A lysine near the end of a helix, with a tyrosine beside it and acidic residues on either side, marks this site on an AsnC family transcriptional regulator from Rhizobiaceae. The binder is an antibody Fv, and each of its chains, VH and VL, is numbered sequentially. Every structure and binding effect here is computed, and nothing has been measured.

Target sequence: MKPIFVQLRCTPGKTYEVADALYKTELVSELYSTSGDWDLLAKVYLPEGEEIGRFVNEKIACIPGIERSLTTMTFTAF

Starting design: VH: QVHLQQSGAELMKPGASVKISCKATGYTLEKKFTEWVKQRPGHGLEWLGEILAFMGSIHYNEKFKGKATFTTDTSSNTAYMQLSSLTSEDSAVYYCSRNGPLAAMAYWGQGTSVTVSS VL: DIVMTQATPSIPVTPGESVSISCRSNKSVASKNGVNFLYWFLQRPGQSPRLLIFRASERESGVPDRFSGSGSGTAFTLRISRVEAADVGIYFCLQDFEKPYTFGAGTKLELK

Here is the predicted structure of the unmutated complex.
Amino acid sequence: MKPIFVQLRCTPGKTYEVADALYKTELVSELYSTSGDWDLLAKVYLPEGEEIGRFVNEKIACIPGIERSLTTMTFTAF
Amino acid sequence: QVHLQQSGAELMKPGASVKISCKATGYTLEKKFTEWVKQRPGHGLEWLGEILAFMGSIHYNEKFKGKATFTTDTSSNTAYMQLSSLTSEDSAVYYCSRNGPLAAMAYWGQGTSVTVSS
Amino acid sequence: DIVMTQATPSIPVTPGESVSISCRSNKSVASKNGVNFLYWFLQRPGQSPRLLIFRASERESGVPDRFSGSGSGTAFTLRISRVEAADVGIYFCLQDFEKPYTFGAGTKLELK
């Protein structure tokens, strides 16, 4: 099963609240705070039969405090 | 398989403190939120707060801040809640709970009855 | 704080009937993209609460399809078709949209 990676930009001051909420979903296998233009990087394994855009929008990006997200699909694990 | 086993019923005197344990099996407790909930007849269910040891996150319902204190012991995979300065208002059944995927409070301990004598 | 109101404290039922249980909030529990942070639990006598419905309309694993949730924003309904004796107990709604997380006072489903 291949992961997707979701970068998240959070409302200023809300990054820890968003991180807490992401952990509560129990969908995130790894979660990191990051430097630069994004605040968080989440590694997520897409459940069988899920459409990626709908899944991210309804299960991840719905969380209060997320302003933007960017999803990176993966194709091959080396 | 996820299971939460709470400590047994407590009969306490006013002014004392009690510590309720919640032992997790089937997952690493440190990496998941543990929710604490109070149930009294006539007052329904009240969220006391939550703890996630992995991130050092502890959130108390302001109504119970100072009354309830949450801790964890990673080596025993056990969460604890201490209630201080007990009064009759603290007589209740207390639950620990863990969320599931997208699901608030999907797994519940069996409850711990605390009775504070008059 | 978000107040969750279950206006009906008790509903008498006969096995085989269908019943609806309401939950309303004084503030929207929906995110900007329409996800409802609303949950339904059943507590049978002498037992811990059991999650039935999450995110307003999704059934938890192992919950029969005769349980269904609907609604959005501030008004939600749990529908139970073909009620069975094992369905008796107290039904609670919960919001986890904002802290403190809050429950409705419960609706007791009881046999006539």

Binder residues carry a VH or VL label, and the others belong to the target. The starting design is the current lead until a variant displaces it.

Does VH N99S, in CDR-H3, lose or gain affinity relative to the current lead? It is predicted to lose affinity. Serine is shorter than asparagine and still polar. Neither this variant nor the starting design docks in a trustworthy way, so no contact can explain the loss.

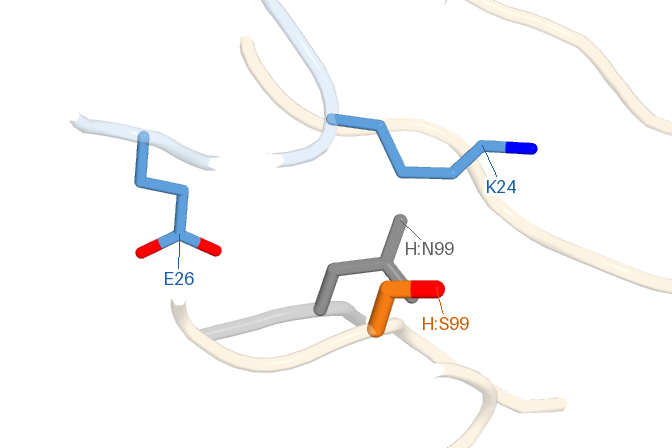
VH N99S near target Lys24 and Glu26, with the old side chain gray, the new one orange and target residues blue. These views use one predicted model apiece and draw its polar contacts as dashes; the discussion ignores those that don't recur across predictions.

Is it a neutral change to combine VH E35I in CDR-H1, VH L102F in CDR-H3 and VL F97L in CDR-L3? No, it is predicted to be detrimental. An acid is removed, one hydrophobic side chain grows and another shrinks. The docking stays uncertain, and the effects cannot be separated.

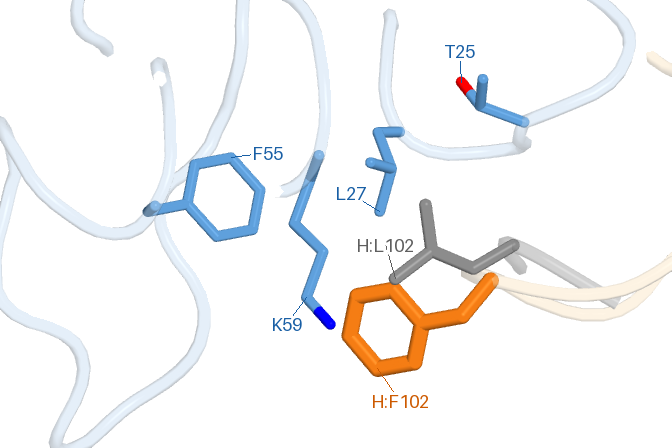
VH L102F with target Thr25, Leu27, Phe55 and Lys59.

If the current lead acquires VL N33V in CDR-L1, which way would binding move? Downward, by prediction. Valine cannot form asparagine's side-chain hydrogen bonds, which may matter, though there is no reliable complex in which to check.

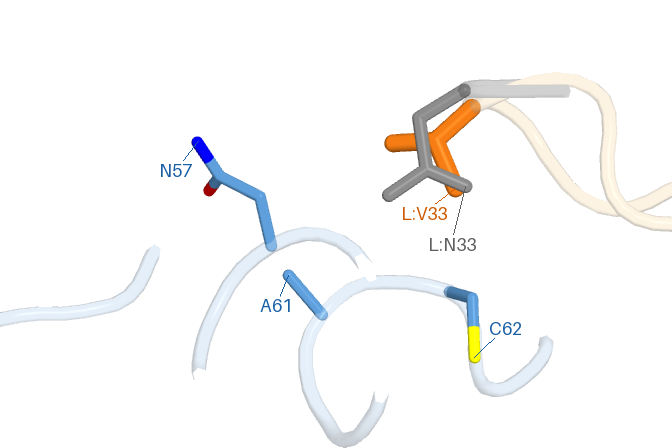
VL N33V with target Asn57, Ala61 and Cys62.

Does VH L52W, in CDR-H2, affect how the Fv binds? It seems to: modelled binding weakens. Leucine gives way to a bulky double ring, and the Fv still finds no settled position that would show why this hurts.

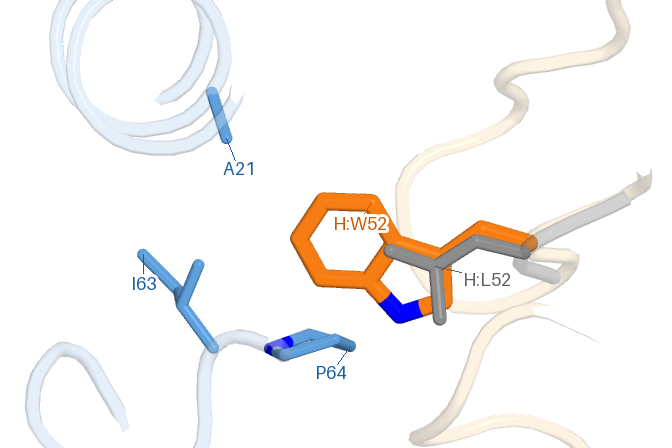
VH L52W with target Ala21, Ile63 and Pro64, the old binder overlaid on the new pose.

With VH L102W in CDR-H3 and VL R55E in CDR-L2, does binding drop? Yes, it is expected to drop. One mutation adds bulk and the other reverses a charge. With the interface unresolved, either could be responsible.

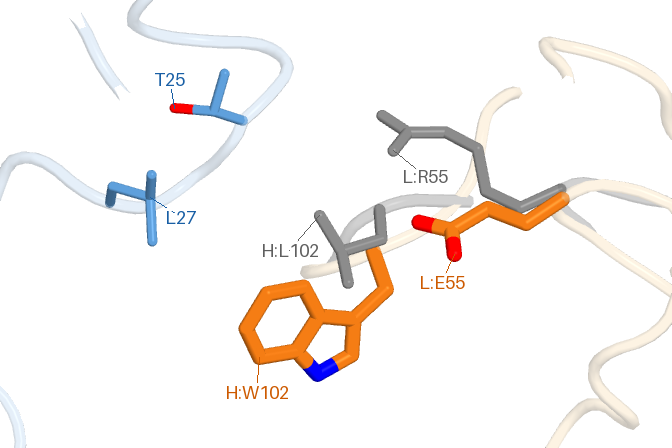
VH L102W and VL R55E with target Thr25 and Leu27, the old binder overlaid on the new pose.

Does VH N99Q lose or gain affinity? It loses predicted affinity. Glutamine keeps the amide and extends its reach, again without a dependable docking. Neither a shorter nor a longer polar side chain has helped at this CDR-H3 position.

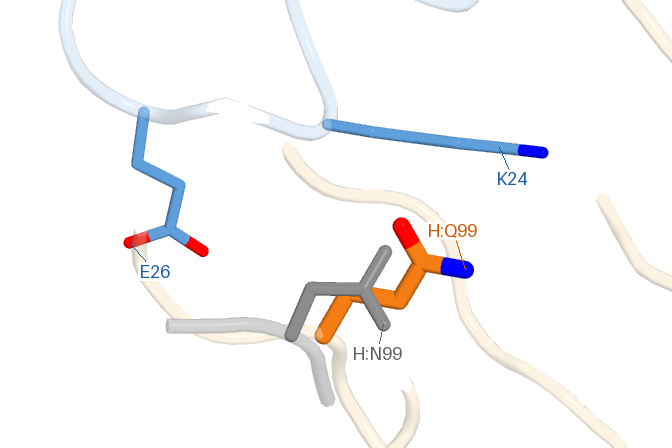
VH N99Q with target Lys24 and Glu26.

Is pairing VL R55A in CDR-L2 with VL Y101S in CDR-L3 neutral for binding? No, it is computed to be detrimental. Both mutations cut large side chains down to small ones, but the placement of the Fv is too doubtful to say what is lost.

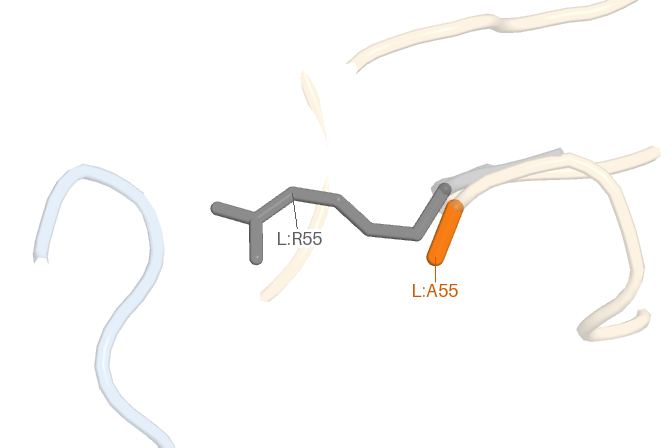
VL R55A, with the old binder overlaid on the new pose and no target residue near enough to draw.

Where would binding move with VL N33D? Probably nowhere, as the prediction stays about flat and the current lead is kept. The docking remains unsettled. Aspartate preserves asparagine's shape and can accept hydrogen bonds, which may be why it is tolerated where valine is not.

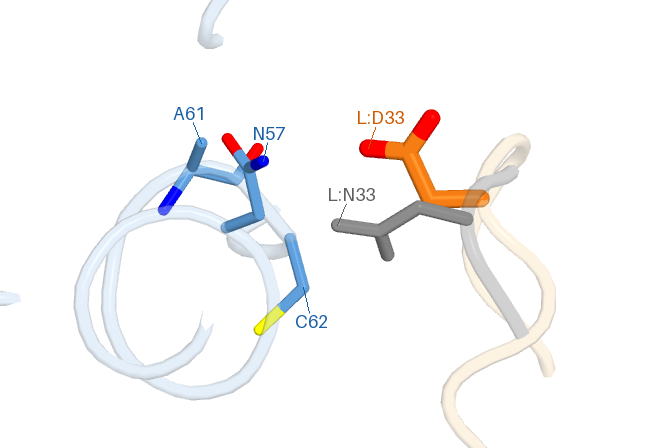
VL N33D with target Asn57, Ala61 and Cys62.

Do VH G100R in CDR-H3 and VL Y101H in CDR-L3 affect binding? They seem to: predicted binding weakens. A flexible glycine becomes a long cation, and tyrosine becomes a smaller ring, with no credible interface to interpret. Both variants that replace VL Tyr101 fare worse, though each carries another mutation.

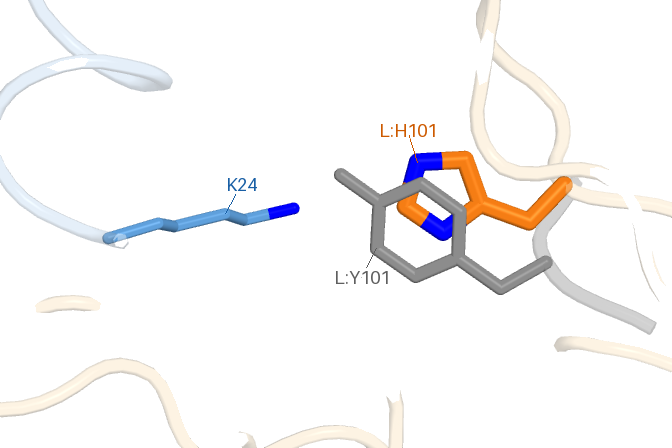
VL Y101H with target Lys24.

Does binding drop with VH R98H, at the base of CDR-H3? Yes, it drops in the model. Histidine is shorter than arginine and mostly uncharged at neutral pH. The position may need a positive charge, but the uncertain docking leaves that an inference.

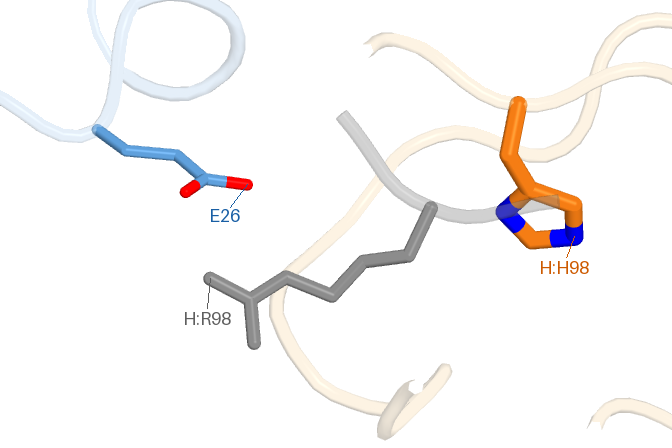
VH R98H with target Glu26.

Does VH L52F lose or gain affinity? It is predicted to gain, and it becomes the current lead. The Fv now settles into a credible position, with VH Phe52 of CDR-H2 resting against Tyr23 on the target helix. Since tryptophan fares worse than leucine here, the likely lesson is one of fit: a single ring suits this tyrosine, while a double ring may be too large.

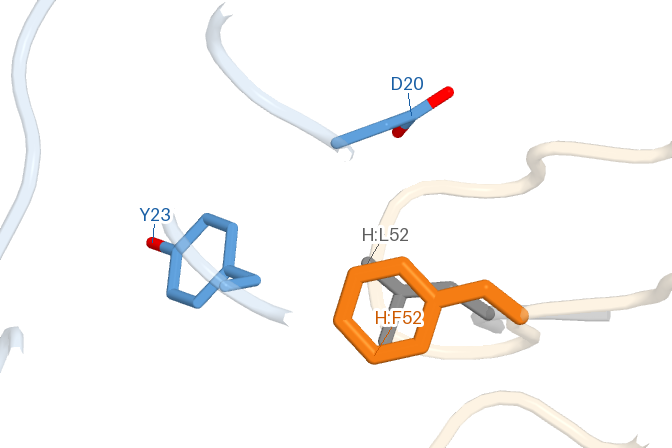
VH L52F with target Asp20 and Tyr23.

Is VH R98K a neutral change? No, it is predicted to be beneficial, and it is carried forward. VH Arg98 forms a salt bridge with Glu26, in the loop after the helix, and lysine keeps that bridge. Elsewhere, VH Pro101 stops packing against Glu26 and VL Phe37 leaves Pro64. These contacts do not explain the gain, but pairing with an acid offers a plausible reason why both cations do better than histidine.

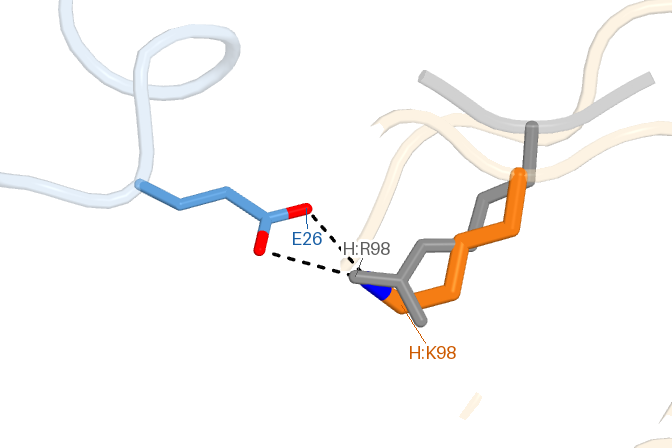
VH R98K with target Glu26.

If the current lead acquires VH S57R in CDR-H2 along with VH N99F and VH P101Q in CDR-H3, which way would binding move? Upward, by prediction, and all three mutations are kept. VH Ser57 hydrogen-bonds to Asp20, whereas arginine forms a salt bridge with it and lies against Tyr16, a helical turn away. VH Asn99 only grazes Lys24 and Glu26, but phenylalanine packs against Lys24. VH Pro101 brushes Thr25 and Glu26, while glutamine rests on Leu27.

Lysine has a long hydrocarbon stem, which may be why a ring is accommodated at VH position 99 where serine and glutamine do poorly. Still, no single mutation can take the credit, and the wider interface shifts too. VH Glu35 gains a salt bridge with Lys24, VL Phe37 returns to Pro64, and VL Arg55 hydrogen-bonds to the backbone of Glu58. Meanwhile VH Phe54 leaves Tyr23, VH Met55 leaves Ala19, and VH Leu102 loses its backbone hydrogen bond with Thr25.

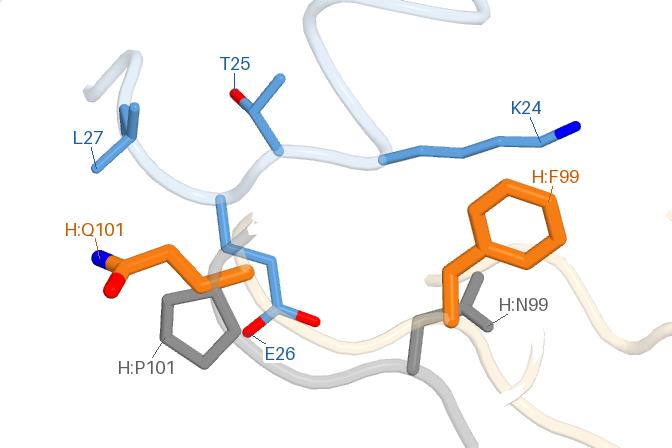
VH P101Q and VH N99F with target Lys24, Thr25, Glu26 and Leu27.

Does VL F97Y, in CDR-L3, affect binding? It does not appear to in the model, so VL Phe97 stays. Both rings lie against Pro64 in a target loop. Aromatic faces pack well on proline, and the added hydroxyl seems to contribute little.

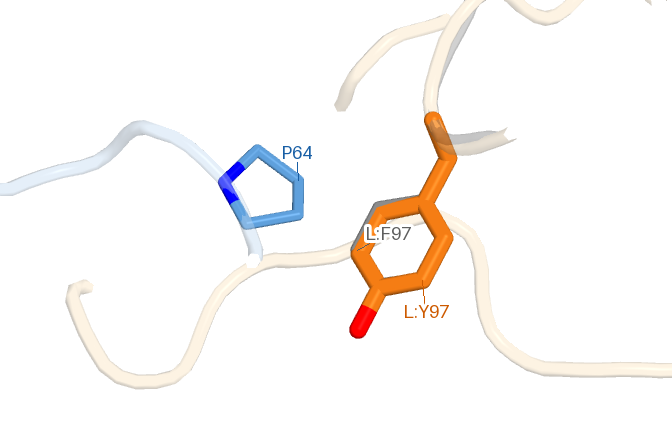
VL F97Y with target Pro64.

With VH K31R in CDR-H1 and the reversions VH R57S and VH K98R, does binding drop? Yes, the predicted drop is large, and the current lead stands. Neither side chain at VH position 31 holds a steady contact, and VH position 98 bridges to Glu26 either way. The clearest local loss is at VH position 57, where serine trades the Asp20 salt bridge and the Tyr16 packing for a hydrogen bond to Asp20.

VH Phe99 also comes off Lys24 and VH Gln101 off Leu27. VL Arg55 loses its bond to the Glu58 backbone and sits near the like charge of Lys59. VH Phe54 and VH Met55 regain Tyr23 and Ala19, apparently without making up the difference. This suggests that VH Arg57 matters, though its effect is not isolated.

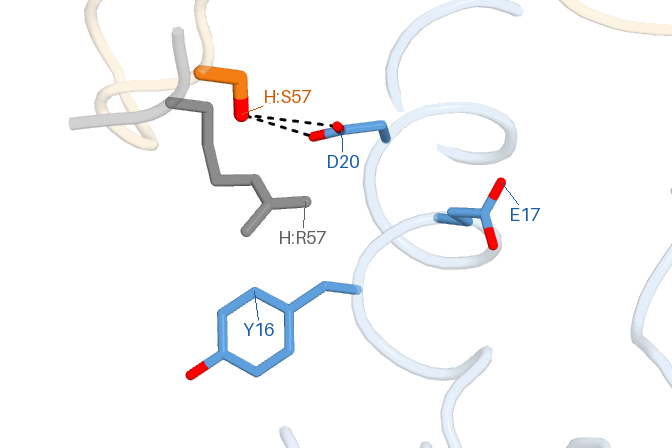
VH R57S with target Tyr16, Glu17 and Asp20.

Does VH A103S, in CDR-H3, lose or gain affinity? Neither: predicted affinity is about the same, and alanine is retained. Neither residue makes lasting contact with the target, so the hydroxyl presumably has no partner there.

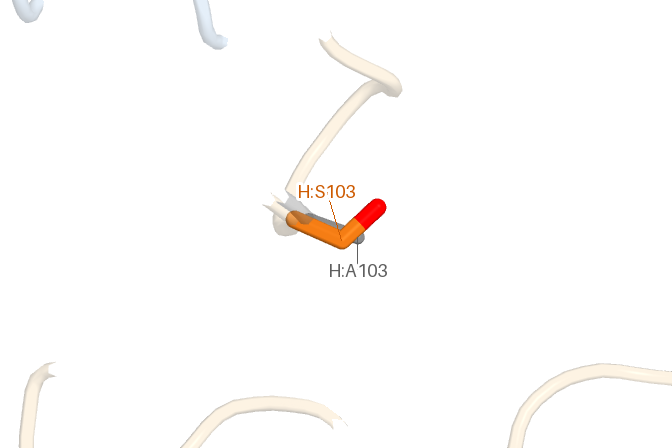
VH A103S, with no target residue close enough to draw.

Is combining VH M55R in CDR-H2 with VL K99L in CDR-L3 neutral for binding? No, it is predicted to be beneficial, and both mutations are kept. VH Met55 scarcely reaches Tyr23, while arginine hydrogen-bonds to it. VL Lys99 forms a salt bridge with Asp20 but also sits close to the positive Lys24. Leucine makes no steady contact, giving up attraction and repulsion together.

Nearby, VH Gln101 adds packing on Glu26, and VH Leu102 packs against Thr25 and recovers its backbone hydrogen bond there. The VH Glu35 bridge to Lys24 and the VL Arg55 bond to Glu58 are lost. The gain could come from the new hydrogen bond, the relief of charge repulsion or the closer fit of CDR-H3.

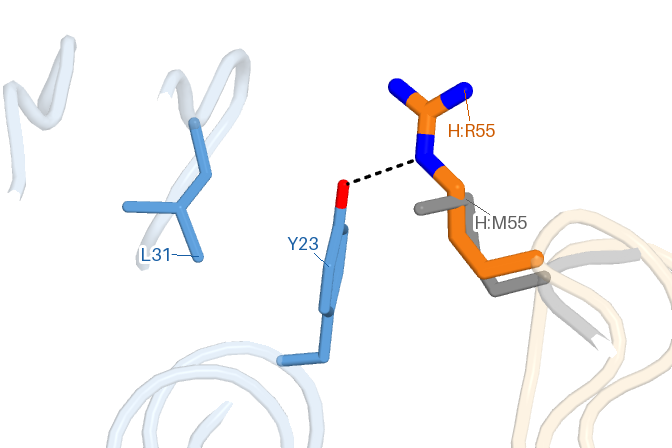
VH M55R with target Tyr23 and Leu31.

This last variant is the best overall, with a confidently modelled interface and far better predicted binding than the start. It carries VH L52F, M55R, S57R, R98K, N99F and P101Q, plus VL K99L.

Final design: VH: QVHLQQSGAELMKPGASVKISCKATGYTLEKKFTEWVKQRPGHGLEWLGEIFAFRGRIHYNEKFKGKATFTTDTSSNTAYMQLSSLTSEDSAVYYCSKFGQLAAMAYWGQGTSVTVSS VL: DIVMTQATPSIPVTPGESVSISCRSNKSVASKNGVNFLYWFLQRPGQSPRLLIFRASERESGVPDRFSGSGSGTAFTLRISRVEAADVGIYFCLQDFELPYTFGAGTKLELK

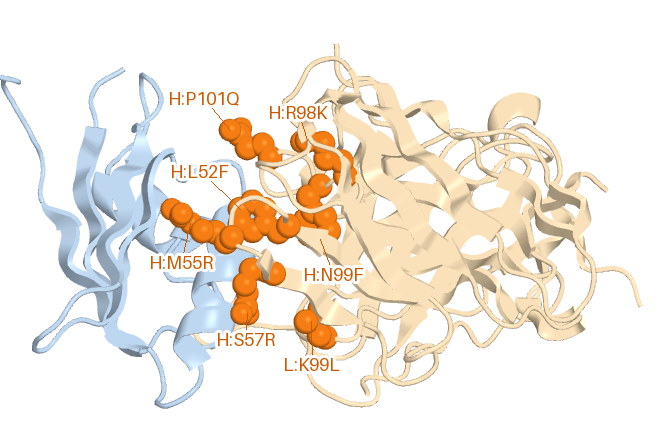
The whole final complex, with the target pale blue, the binder pale orange and side chains that differ from the start as orange spheres.

Along the target helix, the predictions favor aromatic packing combined with complementary charge. Tyr23 takes a single ring at VH Phe52 and a hydrogen bond from VH Arg55. Asp20 pairs with VH Arg57, which also covers Tyr16, and hydrogen-bonds to VH His59. Lys24 is packed by VH Phe33 and VH Phe99, while VH Glu50 supplies a salt bridge and VL Tyr101 a hydrogen bond.

In the following loop, Glu26 is modelled to want cations, here VH Lys32 and VH Lys98. VH Gln101 and VH Leu102 cover the stretch from Thr25 to Leu27. VL holds the neighboring patch, with VL Ser31, VL Lys32 and VL Asn33 hydrogen-bonding to target backbone, VL Val35 packing on Cys62, and the rings of VL Phe37 and VL Phe97 resting on Pro64.

The predictions argue against tryptophan at VH position 52, histidine at VH position 98, serine or glutamine at VH position 99, and valine at VL position 33, though those comparisons rest on uncertain dockings. More tentatively, they favor leaving VH Leu102 and VL Tyr101 alone and keeping positive charge away from Lys24 and Lys59.